The target was an XRE family transcriptional regulator from Pseudomonadota.

Target sequence: MPYTEFQRLIGKAGLSIKEFAELLGIKPNSITNYSKQGVVPTHIAVIVALISTMKDEGLDFYPVFEKVKSYSKD

Starting antibody Fv, numbered sequentially along each chain: VH: QVQLQQSGPRLVRPSQTLSLTCAISGDSVTSSAFSWSWIRQSPSRGLEWLGRTMYYGTWLNEYAVSVKSRITVNPDTSRNQFTLQLNSVTPEDTALYYCARGPLSNKHYNGGYWGQGTLVTVSS VL: QSALTQPASVSGSPGQSITISCTGTSSDGGYILSVTWYQQHPDKAPKVLLYYNNKRPSGVSSRFSGSKSGNTASLTISGLQAEDQADYHCSSRSVGLGFVFGGGTKLTVL

A model of the two together, with the target as the first chain:
Amino acid sequence: MPYTEFQRLIGKAGLSIKEFAELLGIKPNSITNYSKQGVVPTHIAVIVALISTMKDEGLDFYPVFEKVKSYSKD
Amino acid sequence: QVQLQQSGPRLVRPSQTLSLTCAISGDSVTSSAFSWSWIRQSPSRGLEWLGRTMYYGTWLNEYAVSVKSRITVNPDTSRNQFTLQLNSVTPEDTALYYCARGPLSNKHYNGGYWGQGTLVTVSS
Amino acid sequence: QSALTQPASVSGSPGQSITISCTGTSSDGGYILSVTWYQQHPDKAPKVLLYYNNKRPSGVSSRFSGSKSGNTASLTISGLQAEDQADYHCSSRSVGLGFVFGGGTKLTVL
């Protein structure tokens, strides 16, 4: 995924780059590195595409992230 | 017709636990289409969302950062209700407390359903 | 301090249109995800006017409309009526904070 398309989808989801990094539990610097490369890794691209698709369908995507966290908080 | 009926004490002493109940009629607390929130309102801070419980394949909770260390929101499926527990209260927790149903999708949204409000005073 | 900024008050005369703004105040420059607008009359629970920025629930007048541009959402009330005199609140989702509300706007109908 081109970095420009990644930025567009993040913005459409109503997130900043920092907020997206926080949701995934990754460092913002990891995302800054995608900007330098001009491309986004496939697993990150899939996540942002899914979030953007849920947003387009009017679905709240936050429960998905909370559910994933619930498996690791034990 | 969906209704949310609140109950609980109106006066709580500092350092104690504030406990409120929201009884649901016309819907189920186990509905995967909705979440069940507590919101409070005070003159100094306005409206504040405190937290929610929801069934999303399993029971999930979310809490506002400002109260996360003191709050618990629990469903009670046998009584079709959900509760607020706020520990270690201070006079700063004096507010009008509401329960509310929130949609998890805009496809199921048909206006807000809020409880009647409970004014809770925290004072000795 | 609210993460969403609203004007403290607005006023208008019957028949006019007014607009109430709601702006994200995050230092990260984050977008407002989806804004819900509430109307609250004295001694009443808030009532949803708009959700998902511009969608009206059943029973809400088409005089209420919403828009979003960048990090600012707007509620527009056209054909202002005396019963529109109330407090208006915006809310949005914030990552890490949960749901957040604006400070509220008191609308006076002159």

All structures were modelled, and every binding outcome was predicted from them rather than measured.

## Design 1

Heavy-chain M54->I + Y56->E changed two CDR-H2 residues that lay against target P63, with the tyrosine also reaching V64. For predicted binding, the pair made the Fv inferior to the starting sequence, which remained the template. No reliable pose emerged, and neither substitution could be blamed individually.

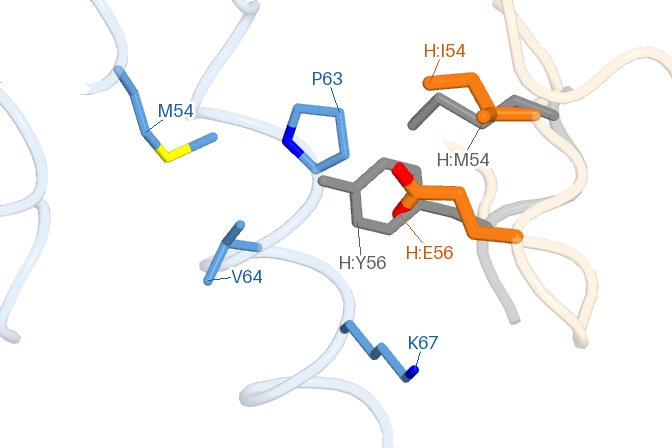
Heavy-chain M54->I + Y56->E overlaid on the template's pose near target P63 and V64, with old side chains gray, new ones orange and target residues blue. These views use one predicted model apiece and draw its polar contacts as dashes; the text goes by what most predictions agree on, which may be fewer bonds.

## Design 2

Heavy-chain L60->W enlarged a CDR-H2 leucine that rested on target P63, E66 and K67. Relative to the template, it gave a poorer predicted binder. The variant could not be placed with confidence, but tryptophan may have been too bulky against this helix.

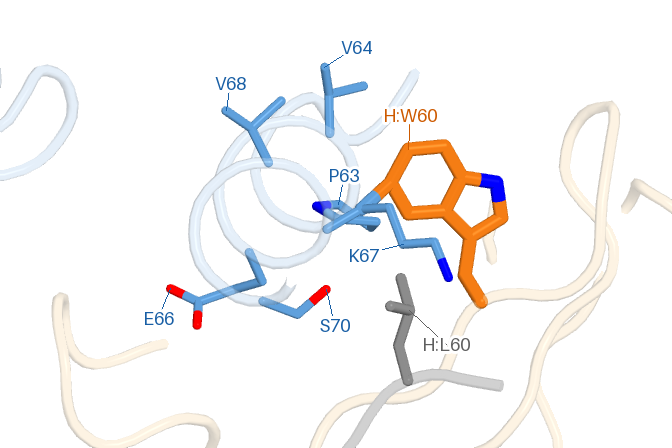
Heavy-chain L60->W beside target P63, E66 and K67.

## Design 3

Heavy-chain Y56->N replaced the ring covering target P63 and V64 with a small amide. Computed recognition of the target was poorer. The pose was uncertain, though a short polar side chain would plausibly cover those nonpolar residues less well.

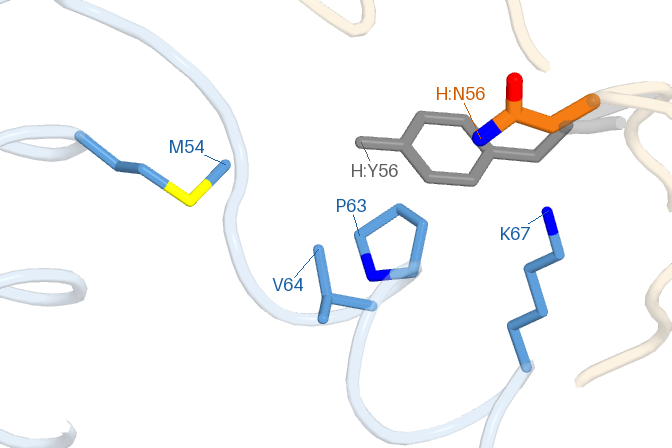
Heavy-chain Y56->N overlaid on the template's pose near target P63 and V64.

## Design 4

Light-chain S34->D changed a CDR-L1 serine that only grazed target K55. In modelled binding, the variant was superior to the template and took its place. The aspartate formed a salt bridge with K55, so the gain probably came from turning a marginal contact into a charge pair.

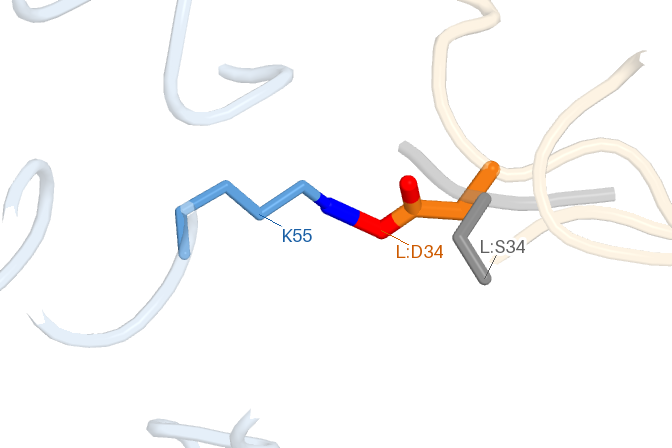
Light-chain S34->D beside target K55.

## Design 5

Heavy-chain Y56->R + light-chain D34->W replaced both the aspartate paired with target K55 and the tyrosine that covered target P63 and V64 and had a backbone hydrogen bond to K67. The result was predicted to be a far poorer binder than the template. No dependable pose was found. Losing ring packing and a salt bridge together could explain the drop, but their shares were unknown.

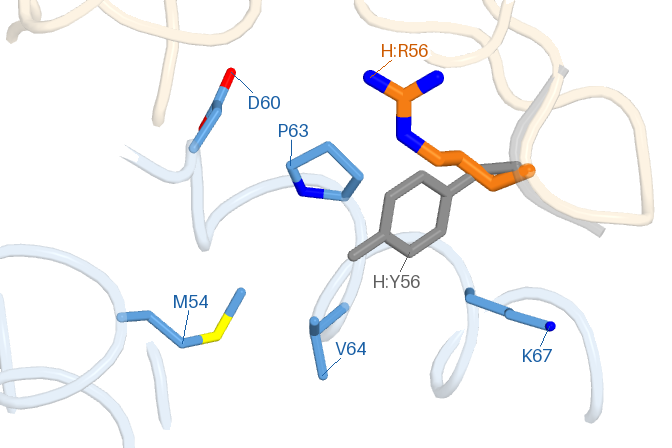
Heavy-chain Y56->R overlaid on the template's pose near target P63, V64 and K67.

## Design 6

Heavy-chain N106->V + light-chain L33->S altered a CDR-H3 asparagine, which lay on target G58 with a hydrogen bond between their backbones, and a CDR-L1 leucine touching target K12 and G14. Predicted recognition was far better, and this design became the template.

Valine kept the same G58 contacts, while serine touched only G14. These contacts did not explain so large a gain, and neither substitution was tested alone.

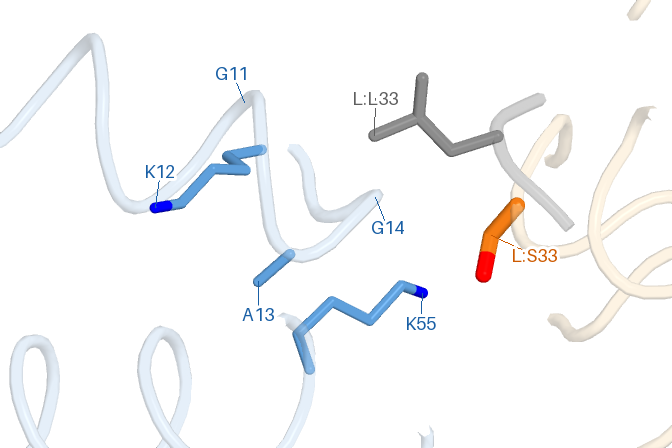
Light-chain L33->S beside target K12, A13 and G14.

## Design 7

Light-chain V95->R changed a CDR-L3 valine nestled among target E19, E22, L23 and Y62, with a backbone hydrogen bond to E19. For expected binding, it left the Fv inferior to the template. Arginine retained the E19 contacts but lost the other packing and approached target K18. Poorer fit and repulsion between positive charges probably both contributed.

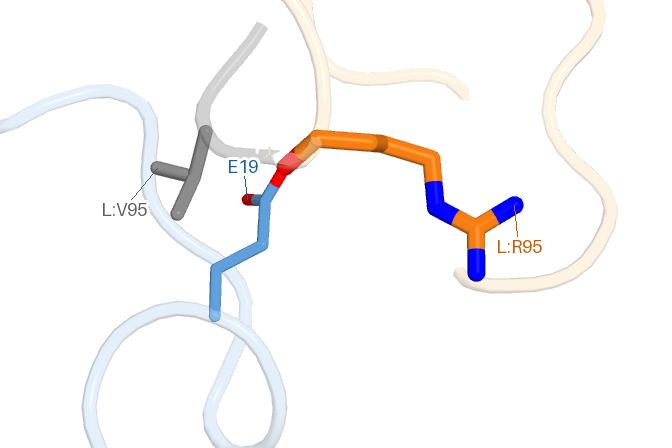
Light-chain V95->R near target E19, with the template overlaid on the variant's pose.

## Design 8

Heavy-chain K107->Y + light-chain G96->H replaced a CDR-H3 lysine salt-bridged to target E57 and a CDR-L3 glycine that brushed target E22. Relative to the template, they made a poorer computed binder. Tyrosine scarcely reached E57, histidine hydrogen-bonded to E22, and heavy-chain S105 gained contact with target L59. The lost charge pair may have mattered, but the two effects could not be separated.

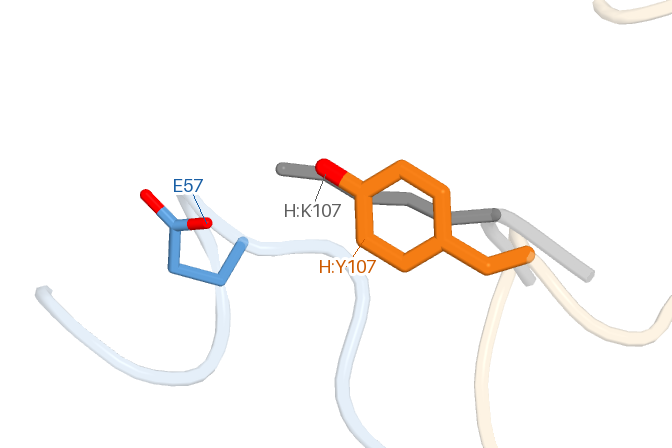
Heavy-chain K107->Y beside target E57.

## Design 9

Heavy-chain Y56->F removed the hydroxyl from the ring on target P63 and V64. Modelled recognition was intact, and the template was retained. Phenylalanine preserved the packing and the backbone hydrogen bond to target K67. Alongside the asparagine result, this suggested that the ring mattered and the hydroxyl was dispensable.

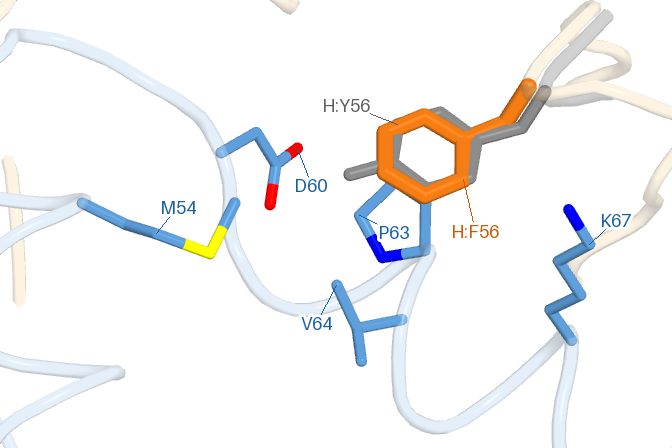
Heavy-chain Y56->F beside target P63, V64 and K67.

## Design 10

Heavy-chain G102->L added a side chain at a CDR-H3 position with no persistent target contact. In predicted binding, the variant was inferior to the template. Leucine made no lasting contact either, but heavy-chain S105 now touched target L59 and heavy-chain K107 lost its bridge to target E57. Replacing the flexible glycine may have reshaped the loop.

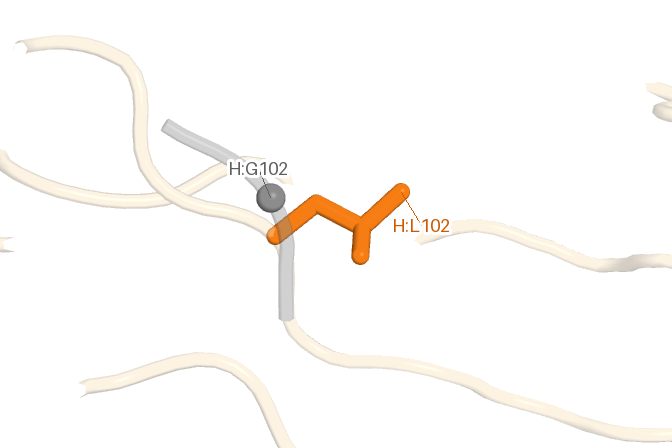
Heavy-chain G102->L, with no target residue near enough to draw.

## Design 11

Light-chain D34->F exchanged the aspartate paired with target K55 for an aromatic ring. The Fv was expected to be a poorer binder than the template. Phenylalanine lay against target K55 and F61, but the salt bridge disappeared, as did that between heavy-chain K107 and target E57. Nonpolar contact apparently could not replace the negative charge.

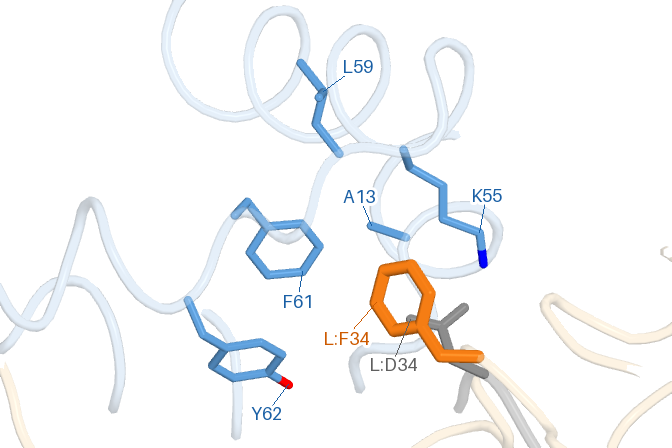
Light-chain D34->F beside target K55 and F61.

## Design 12

Heavy-chain P103->Y + light-chain V95->K replaced a CDR-H3 proline that skimmed target D60 and the valine seated among target E19, E22, L23 and Y62. Computed recognition was far poorer. No trustworthy pose resulted. Lysine may have fitted badly, as arginine seemed to, and losing proline may have loosened CDR-H3.

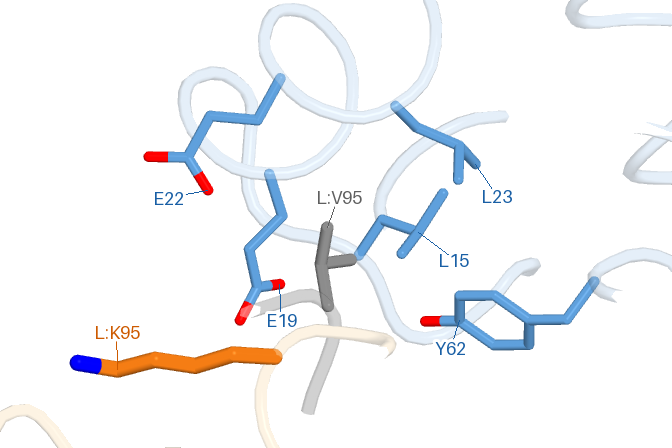
Light-chain V95->K beside target E19, E22, L23 and Y62.

## Design 13

Heavy-chain R52->Y replaced the CDR-H2 arginine salt-bridged to target D60. For modelled binding, this made the Fv inferior to the template. Tyrosine only grazed target E66. Heavy-chain L104 also lost its packing against target D60, heavy-chain K107 its bridge to target E57, and light-chain V95 its hydrogen bond to target E19. The arginine's charge pair therefore seemed to steady the wider interface.

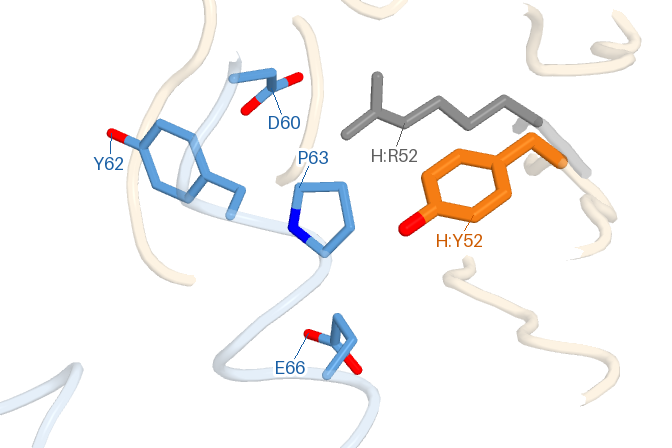
Heavy-chain R52->Y beside target D60 and E66.

## Design 14

Light-chain G96->R replaced the glycine in faint contact with target E22. It gave a better predicted binder than the template and was carried forward. Arginine still hardly touched E22, and the bridge from heavy-chain K107 to target E57 was lost, so direct contacts did not explain the gain. Longer-range attraction to the acidic helix was one possibility.

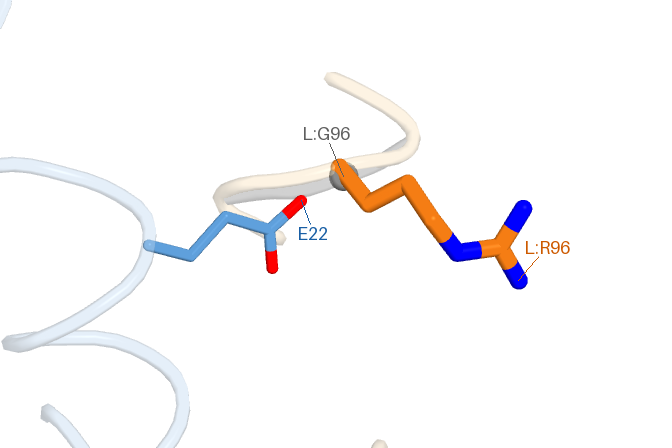
Light-chain G96->R beside target E22.

## Design 15

Heavy-chain L60->V shortened the leucine on target P63, E66 and K67. Predicted recognition was about the same, and the template stood. Valine kept E66 and K67 but lost P63. Heavy-chain Y56 gained a hydrogen bond to the target D60 backbone and heavy-chain K107 regained target E57, while light-chain Y52 lost its hydrogen bond to target G58. These shifts may have cancelled out.

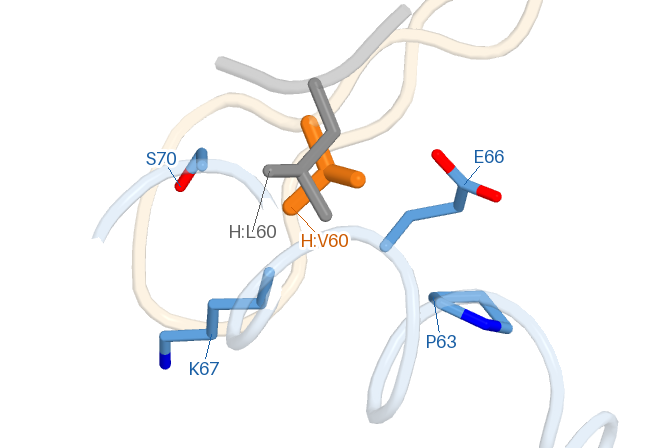
Heavy-chain L60->V beside target P63, E66 and K67.

## Final template

Design 14 was best overall, carrying heavy-chain N106->V and light-chain L33->S + S34->D + G96->R. It was predicted to bind far better than the starting Fv, with moderate confidence in the modelled interface.

Final sequence: VH: QVQLQQSGPRLVRPSQTLSLTCAISGDSVTSSAFSWSWIRQSPSRGLEWLGRTMYYGTWLNEYAVSVKSRITVNPDTSRNQFTLQLNSVTPEDTALYYCARGPLSVKHYNGGYWGQGTLVTVSS VL: QSALTQPASVSGSPGQSITISCTGTSSDGGYISDVTWYQQHPDKAPKVLLYYNNKRPSGVSSRFSGSKSGNTASLTISGLQAEDQADYHCSSRSVRLGFVFGGGTKLTVL

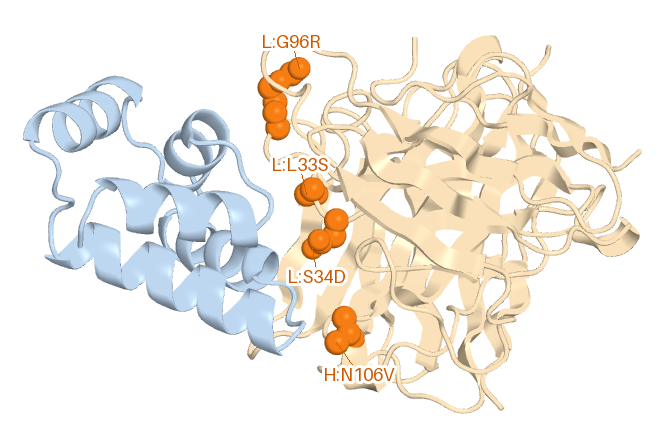
The final complex, with the target pale blue, the binder pale orange and side chains differing from the start as orange spheres.

## What the predictions favored

On the heavy chain, the predictions favored R52 opposite target D60, an aromatic ring at 56 over target P63 and V64, and a modest aliphatic residue at 60. Heavy-chain L104 and V106 held target D60 and G58 through backbone hydrogen bonds, whereas the salt bridge to target E57 appeared dispensable.

On the light chain, they favored aspartate at 34 facing target K55, compact valine at 95 against target E19, E22, L23 and Y62, and arginine at 96. Light-chain S33 was supported only jointly with heavy-chain V106. Light-chain D28, Y31, Y52 and R93 also made contacts but were never varied.

The predictions argued against a small polar residue at heavy-chain 56, bulk at heavy-chain 60 or 102, long basic residues at light-chain 95, and trading the salt bridges to target D60 or K55 for aromatic rings.